# Mutating an antibody Fv against a Bacteroides DUF7716 protein

The binder covers a surface of helices, strands and loops on a DUF7716 domain-containing protein from Bacteroides. Acidic side chains are plentiful there, interspersed with aromatic and small polar ones.

Target sequence: MKEFGTIGDLINAYKAIPCDAYIYCSKSVIETENLENGKYLVIESEEEDGYVETEDGEVPKQAYDLGMSSLVDVETFKDILSFQYKLNPKTLYKDCIKAIEYYLSNDDFLDE

Starting Fv: VH: QVQLQESGPGLVKPSETLSLTCTVSGFVISLGGRHWVRQAPGKGLEWLGVINKEGDAYYNTPFTSRLTISVDTSKNQFSLKLSSVTAADTAVYYCARSGDQGLAHWGQGTLVTVSS VL: EIVLTQSPDFQSVTPKEKVTITCRASQSVGRNLHWYQQKPDQSPKLLIKHASRLHSGIPSRFSGSGSGTDFTLTINSLEAEDAATYYCQQNKSRPWTFGQGTKLEIK

Structure prediction before any mutation:
Amino acid sequence: MKEFGTIGDLINAYKAIPCDAYIYCSKSVIETENLENGKYLVIESEEEDGYVETEDGEVPKQAYDLGMSSLVDVETFKDILSFQYKLNPKTLYKDCIKAIEYYLSNDDFLDE
Amino acid sequence: QVQLQESGPGLVKPSETLSLTCTVSGFVISLGGRHWVRQAPGKGLEWLGVINKEGDAYYNTPFTSRLTISVDTSKNQFSLKLSSVTAADTAVYYCARSGDQGLAHWGQGTLVTVSS
Amino acid sequence: EIVLTQSPDFQSVTPKEKVTITCRASQSVGRNLHWYQQKPDQSPKLLIKHASRLHSGIPSRFSGSGSGTDFTLTINSLEAEDAATYYCQQNKSRPWTFGQGTKLEIK
Repeated sequence: MKEFGTIGDLINAYKAIPCDAYIYCSKSVIETENLENGKYLVIESEEEDGYVETEDGEVPKQAYDLGMSSLVDVETFKDILSFQYKLNPKTLYKDCIKAIEYYLSNDDFLDE
Repeated sequence: QVQLQESGPGLVKPSETLSLTCTVSGFVISLGGRHWVRQAPGKGLEWLGVINKEGDAYYNTPFTSRLTISVDTSKNQFSLKLSSVTAADTAVYYCARSGDQGLAHWGQGTLVTVSS
Repeated sequence: EIVLTQSPDFQSVTPKEKVTITCRASQSVGRNLHWYQQKPDQSPKLLIKHASRLHSGIPSRFSGSGSGTDFTLTINSLEAEDAATYYCQQNKSRPWTFGQGTKLEIK
């Protein structure tokens, strides 16, 4: 599993992250609805160690022990960013944030 | 545990408006969609639409002129209105919430019969 | 709209047998394909998410596989309680769609 101190670190690494993995985040990201307000954890599917049910969903024990909540699978995360860059090659960091937030709220890709 | 419960009239007359409310209890994350799904007797599942916490809704194509989904986050509720109903709208109506993937939380379902 | 076609529509099965249900998408959904179980007079229950990820509390005799357009739900060593209707569902693109369902009955 791999930790990322900011959403920016995660965005910058998006092409390199293994596809068969899931992204977890600090509870503060969910509670404040602000991607910049916490840390991130990527766990590959074969590294996951049992699920613990929490108030906001289930997480593997490794994420639970770090106080993390589920965010999104890596394949979808890569698709969000790739789609955004395809629409606008001049996509900025703030546009990446907007695209991720839109997907999490709407179960669909931002088309701007 | 998240629990969802549909409520509303079980009988609606043709040409009138079907109105249902989903009440969510337990801890609820603010992210993820609020969905309505229906199932006619003996038939498969039919996705009706979704609404986010901001009130932005998306409706399945056959329903765009008749369906309204709304949300009241202060009451942990979201609602469905389907106008100009016919016997073809007789179904069990489910509310559901997205989990981290898929529709992880479903209401019990409520049968709505459209009959004169 | 992405059409999901399940096979078979109906299957009568013997306990302890291996059962395979397929779902074919009219265009690629990647791994954004989920499976649900619905018993008579009950709400659907999420079984498999993201093609192959077992939902919490689901017995390990259930498994899912596939990506793109061809997906499989497998029940190893069927139990009597597995008699139900099974649906695939995609969330790659709105509108979200369900397969037509596969009903399993016990002989």

All structures and effects described here are computed by structure prediction, and none is measured. Numbering is sequential along each chain. Binder residues carry the label VH or VL, and unlabelled residues belong to the target. Each variant is made from the working design, the best one so far, and compared with it.

## 1. VL Asn32Tyr

VL Asn32Tyr, in CDR-L1, has a positive predicted effect. The starting Fv cannot be placed reliably on the target, whereas the tyrosine now lies against Thr76, Asp79 and Phe109 and hydrogen-bonds to Asp79. A ring tipped with a hydroxyl plausibly suits this mixed aromatic and acidic patch. The mutation is kept.

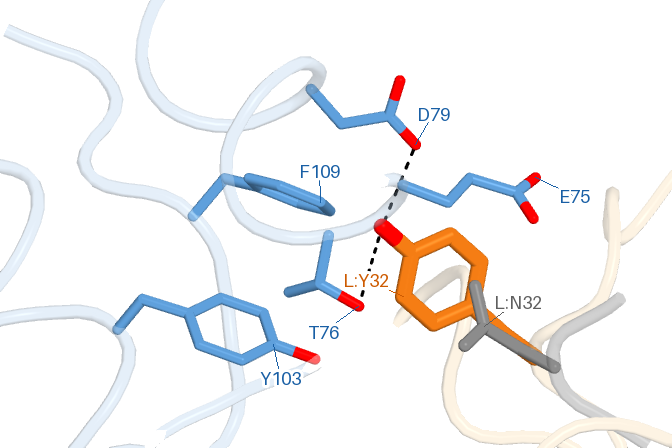
VL Asn32Tyr, with the old side chain gray, the new one orange, and target residues including Thr76, Asp79 and Phe109 blue. Throughout, dashed lines are the polar contacts of just the one model drawn; a bond that most other predictions lack is treated as absent in the text.

## 2. VH Ile29Trp, VL Arg31Tyr and VL His50Tyr

Together, VH Ile29Trp, VL Arg31Tyr and VL His50Tyr are predicted to be severely damaging. The original residues contact Asp56, Glu75 and Asp73 respectively, the arginine through a salt bridge. The variant has no dependable binding geometry and is discarded. Lost charge or added bulk could be responsible.

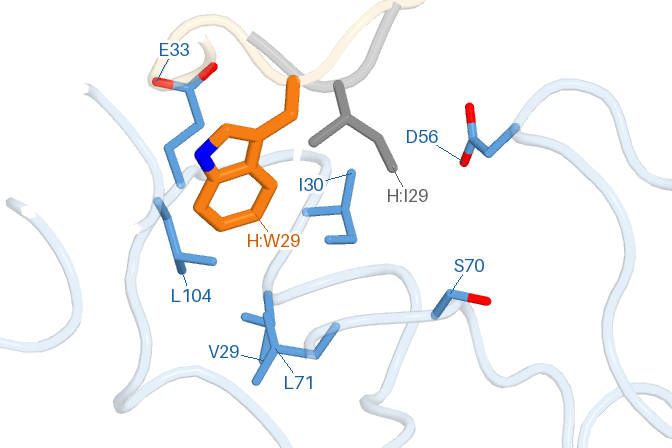
VH Ile29Trp near target Ile30, Asp56 and Ser70.

## 3. VH Asp100Pro

VH Asp100Pro is computed to be unfavorable and is dropped. This CDR-H3 aspartate only grazes Tyr22, Ser70 and Leu71, yet with proline the Fv's placement becomes uncertain. Such light contacts explain little, though proline may constrain the loop backbone.

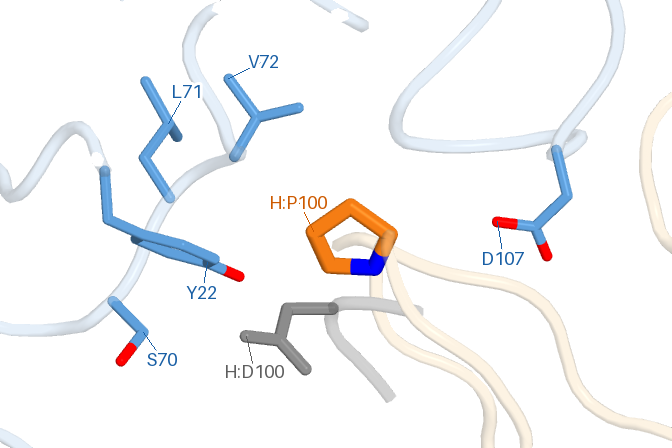
VH Asp100Pro beside target Tyr22, Ser70 and Leu71.

## 4. VH Gly32Thr

VH Gly32Thr is predicted to be tolerated without gain, so glycine stays. Both residues skim Leu104 and Ser105 from CDR-H1. The VH Leu31 backbone gains a hydrogen bond to Ser105 while VH Ile29 leaves Asp56, changes that may cancel.

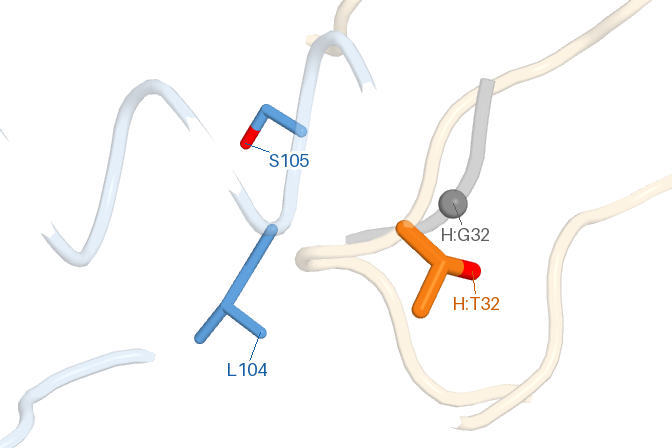
VH Gly32Thr with target Leu104 and Ser105.

## 5. VH Gly32Ala and VL Arg53Lys

The predicted effect of VH Gly32Ala with VL Arg53Lys is neutral, and neither is retained. Alanine makes only glancing contacts, and the CDR-L2 lysine gives up arginine's packing on Tyr22 and hydrogen bond to Tyr24. New salt bridges from VL Arg31 to Asp73 and Asp79 may offset both this and lost VH contacts with Asp56 and Asn106.

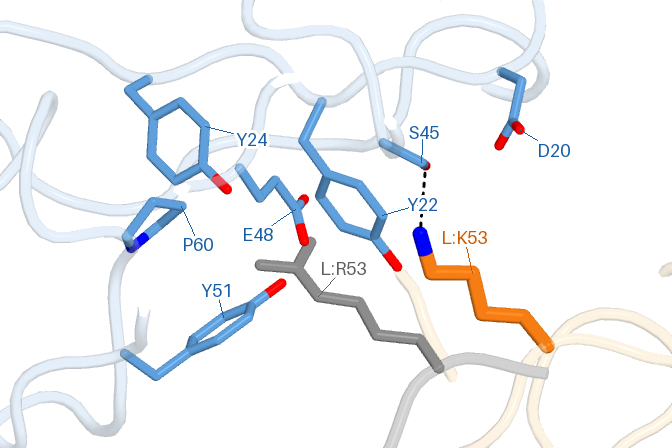
VL Arg53Lys among target Asp20, Tyr22, Tyr24 and Ser45.

## 6. VH Val28Thr, VH Asn52Phe and VL Arg31Gly

Combining VH Val28Thr, VH Asn52Phe and VL Arg31Gly gives a far poorer predicted binder, which is set aside. The valine has no stable partner, but the asparagine hydrogen-bonds to Asn106 and the arginine pairs with Glu75. Removing both polar side chains may explain why no convincing complex emerges.

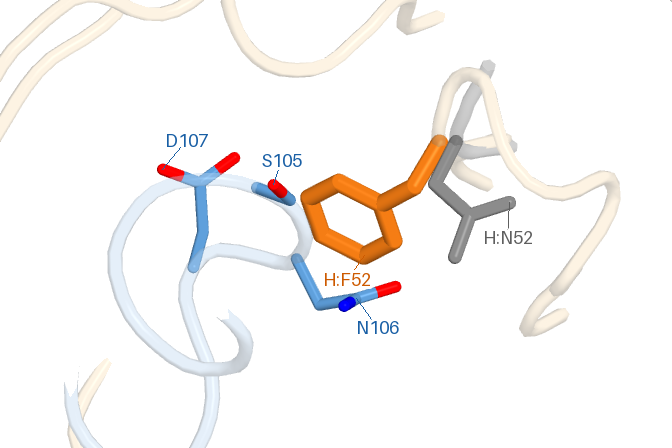
VH Asn52Phe, overlaid on the earlier pose, with target Ser105, Asn106 and Asp107.

## 7. VH Asn52Tyr

VH Asn52Tyr is predicted to destabilize the complex. The CDR-H2 asparagine rests on Asn106 and hydrogen-bonds to it, while the tyrosine variant cannot be positioned with confidence. Consistent with the phenylalanine variant, this site seems to prefer a compact amide to a ring. Asparagine remains.

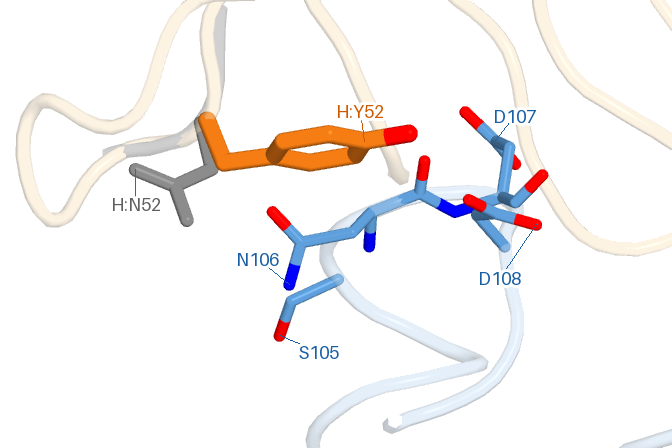
VH Asn52Tyr, overlaid on the earlier pose, with target Ser105 to Asp108.

## 8. VH Val28Thr, VH Ile29Lys and VL Arg31Lys

VH Val28Thr, VH Ile29Lys and VL Arg31Lys are jointly predicted to be advantageous and enter the working design. Threonine, shaped like valine but bearing a hydroxyl, adds a hydrogen bond to Asp56, which VH Lys29 only brushes. VL Lys31 stays against Glu75 without the salt bridge. Elsewhere, VL Lys49 and the VL Ser56 backbone engage Glu58. No single mutation can be credited.

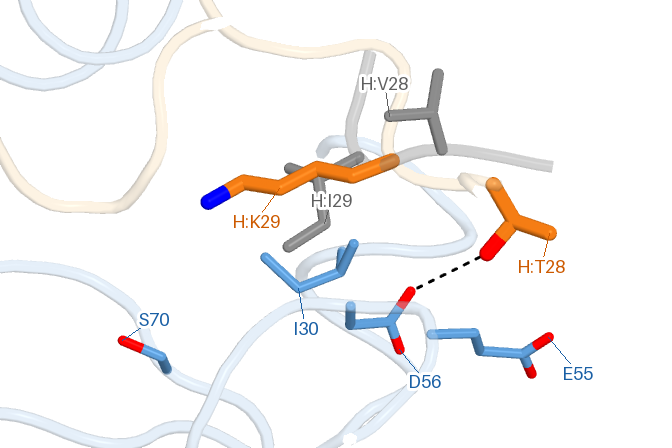
VH Ile29Lys and VH Val28Thr with target Ile30, Glu55, Asp56 and Ser70.

## 9. VL Lys31Arg and VL Asn91Gln

The reversion VL Lys31Arg, paired with VL Asn91Gln, is computed to be favorable, and both are carried forward. Arginine restores the Glu75 salt bridge, while the CDR-L3 glutamine, like its predecessor, scarcely reaches Tyr103 and Asp107. The bridge is a plausible cause, but the mutations are not separated and VH Phe27 also settles against Asp56.

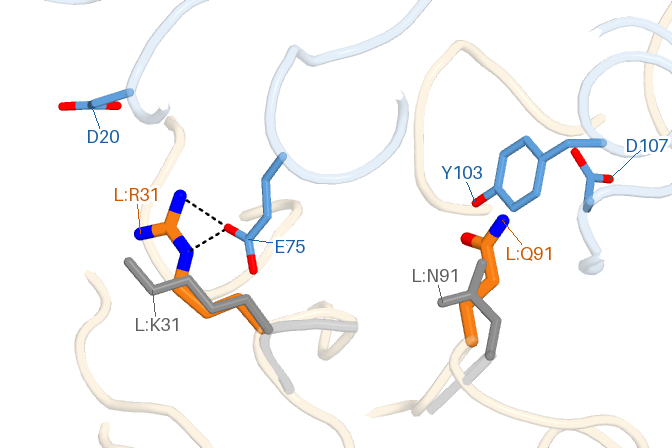
VL Lys31Arg and VL Asn91Gln with target Glu75, Tyr103 and Asp107.

## 10. VH Ser98Gly

For VH Ser98Gly the predicted effect is strongly negative. The CDR-H3 serine hydrogen-bonds to Asp107, and without it the Fv has no well-defined placement. Glycine removes the hydroxyl donor and may also loosen the loop. Serine is retained.

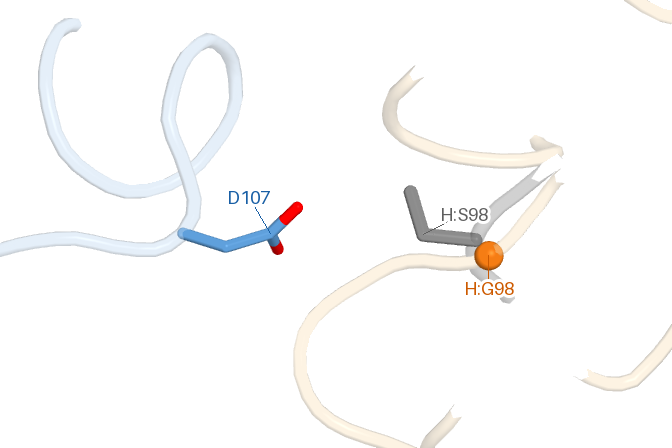
VH Ser98Gly opposite target Asp107.

## 11. VH Gly32Gln, VH Asp100Ile and VH His105Leu

VH Gly32Gln, VH Asp100Ile and VH His105Leu yield a poorer predicted binder and are not adopted. The Fv shifts, with isoleucine meeting Val72 and leucine finding no consistent partner. Backbone hydrogen bonds from VH Gly32 to Leu104 and VH Gly33 to Asp107 disappear, perhaps outweighing new CDR-H1 bonds to Glu55 and Asp56.

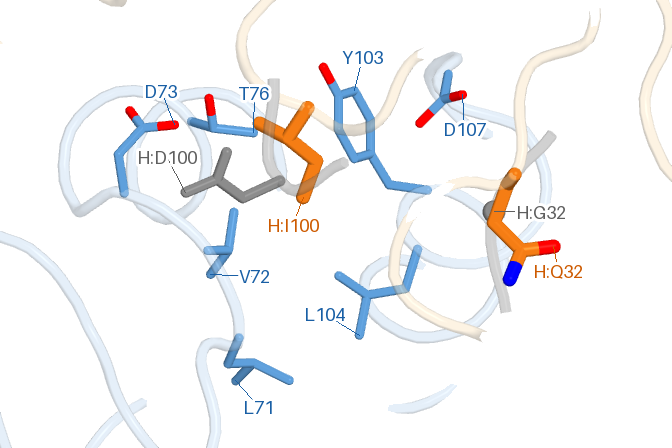
VH Asp100Ile and VH Gly32Gln with target Val72, Leu104 and Asp107.

## 12. VL Tyr32Trp

VL Tyr32Trp is predicted to be damaging, so tyrosine stays. Tryptophan covers the same patch but hydrogen-bonds to Thr76 instead of Asp79, and VH Glu54 approaches the like-charged Glu33. The hydroxyl's bond to the carboxylate appears more useful than a larger ring.

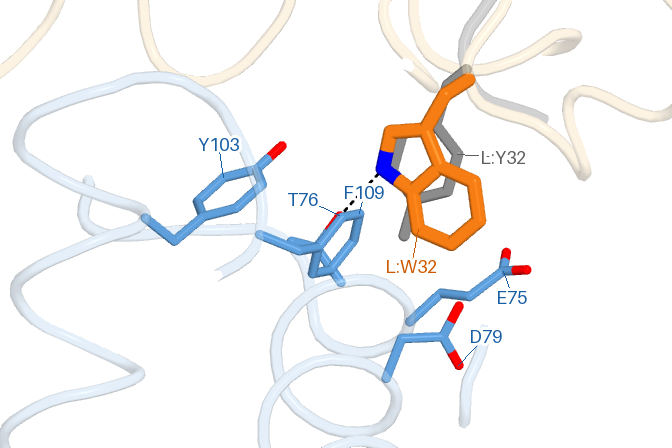
VL Tyr32Trp against target Thr76, Asp79 and Phe109.

## 13. VH Gln101Asp

VH Gln101Asp is predicted to stabilize the complex and joins the working design. Its own contacts do not explain this: CDR-H3 loses hydrogen bonds to Asp73, Thr76 and Tyr103 and places a negative charge near Asp73. The benefit may be indirect, since VL Arg31 gains a salt bridge to Asp73 and VH Leu31 meets Glu33.

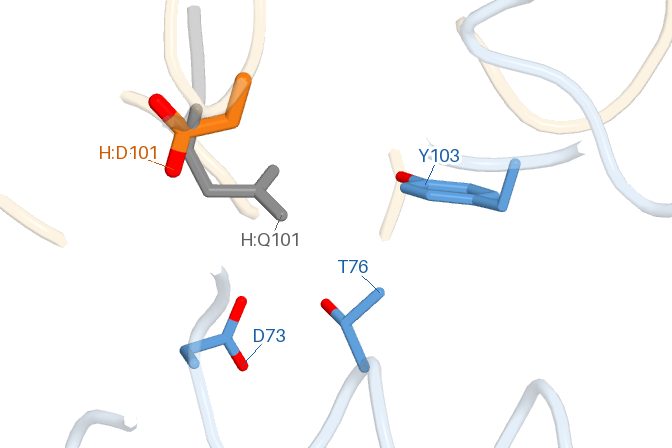
VH Gln101Asp with target Asp73, Thr76 and Tyr103.

## 14. VH Phe27Tyr

VH Phe27Tyr leaves predicted binding essentially unchanged and is not kept. Phenylalanine only just reaches Glu55, and tyrosine makes no lasting contact, suggesting that a hydroxyl has little to offer at this edge of CDR-H1.

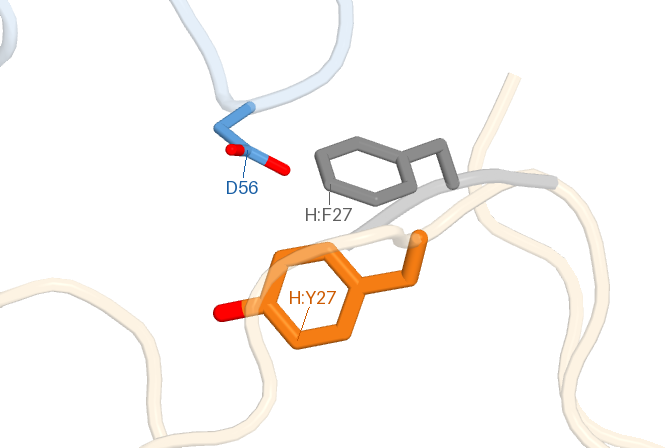
VH Phe27Tyr near target Asp56, with the old binder overlaid on the new pose.

## 15. VL Lys92Arg

VL Lys92Arg produces a better predicted binder and is adopted. The CDR-L3 lysine lightly touches Asp108 and Phe109, whereas arginine lies against Phe83 and Phe109. Charge is conserved, so the gain probably reflects how well the flat guanidinium group fits against aromatic rings.

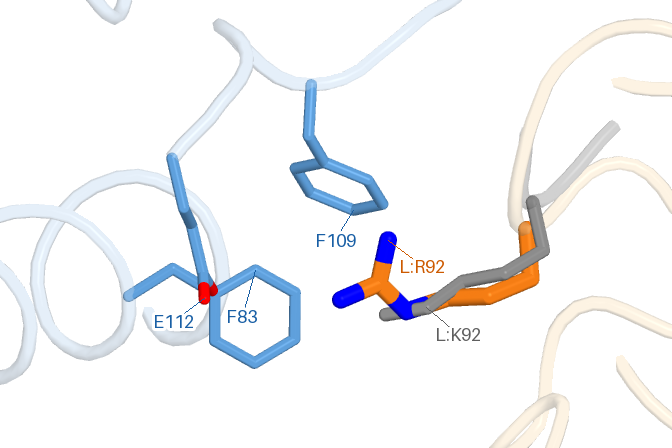
VL Lys92Arg with target Phe83, Phe109 and Glu112.

## 16. VH Ser98Gly and VH Asp100Pro

VH Ser98Gly with VH Asp100Pro is computed to be unfavorable and is discarded. Serine's hydrogen bond to Asp107 is lost, as is the one the aspartate now makes to Tyr22. Proline nestles against Val72 and Tyr103, but VH Asp101 and VL Gln91 lose their hydrogen bonds to Tyr103. Nonpolar packing apparently cannot replace this polar network.

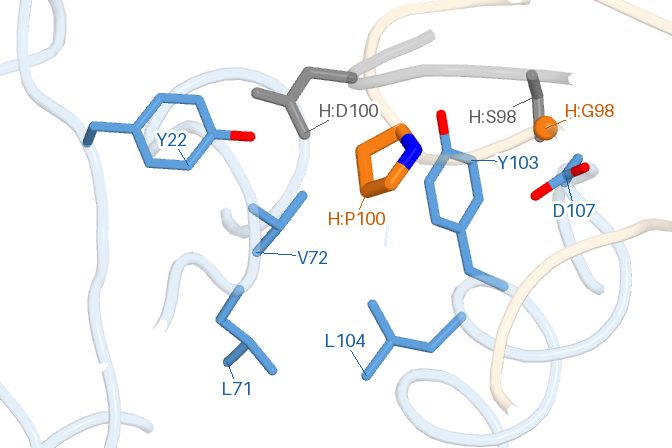
VH Asp100Pro and VH Ser98Gly with target Tyr22, Val72, Tyr103 and Asp107.

## 17. VH Glu54Tyr, VH Ser98Gly and VH Asp100Pro

The predicted effect of VH Glu54Tyr, VH Ser98Gly and VH Asp100Pro is negative, and the working design stands. Tyrosine removes a CDR-H2 negative charge near Glu33 and grazes Ser105, but the same hydrogen bonds to Asp107, Tyr22 and Tyr103 are lost. These losses probably dominate, and the effect of the tyrosine alone is unknown.

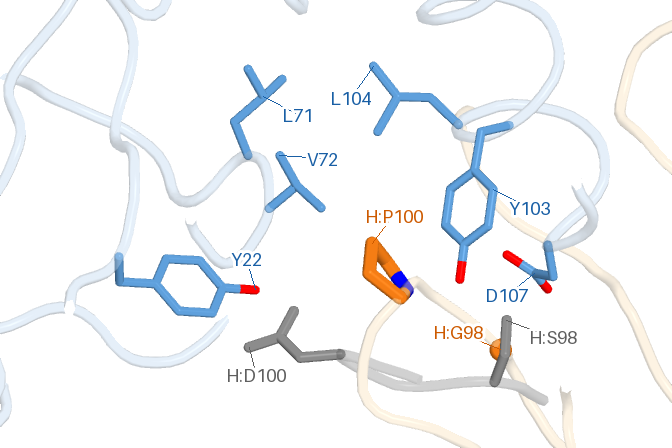
VH Asp100Pro and VH Ser98Gly beside target Tyr22, Val72, Tyr103 and Asp107.

## What the predictions favor

The best design is variant 15, a far better predicted binder than the start, with a confidently modelled interface. It carries VH Val28Thr, VH Ile29Lys, VH Gln101Asp, VL Asn32Tyr, VL Asn91Gln and VL Lys92Arg.

Final Fv: VH: QVQLQESGPGLVKPSETLSLTCTVSGFTKSLGGRHWVRQAPGKGLEWLGVINKEGDAYYNTPFTSRLTISVDTSKNQFSLKLSSVTAADTAVYYCARSGDDGLAHWGQGTLVTVSS VL: EIVLTQSPDFQSVTPKEKVTITCRASQSVGRYLHWYQQKPDQSPKLLIKHASRLHSGIPSRFSGSGSGTDFTLTINSLEAEDAATYYCQQQRSRPWTFGQGTKLEIK

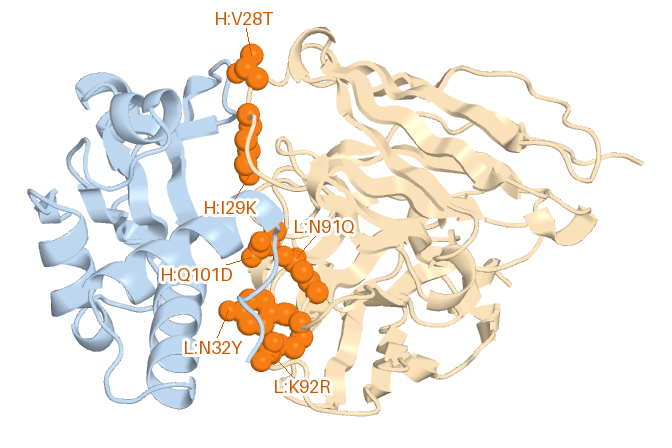
The whole final complex, with the target pale blue, the binder pale orange and side chains that differ from the start as orange spheres.

In the light chain, the predictions favor side chains that combine packing with a polar or charged group. VL Tyr32 spans Asp79 and Phe109, VL Arg31 pairs with Asp73 and Glu75, and VL Arg92 covers Phe83 and Phe109. VL Gln91, VL Arg94 and VL Trp96 add contacts around Asp107 and Asp108, although none is tested alone.

In the heavy chain, they favor compact polar residues: VH Ser98 at Asp107, VH Asn52 at Asn106, VH Asp100 at Tyr22 and, less certainly, VH Thr28 at Asp56. VH Gly32 and VH Gly33 supply backbone hydrogen bonds, and the former tolerates small replacements. VH Asp101 is preferred to glutamine despite its acidic neighbors, so charge matching alone is an incomplete guide.

The predictions argue against rings in place of VH Asn52, glycine for VH Ser98, proline for VH Asp100 and tryptophan for VL Tyr32. Uncharged replacements of VL Arg31 also fare badly, though they are seen only in combinations. On this surface, trading a well-placed polar contact for bulk is generally predicted to weaken binding.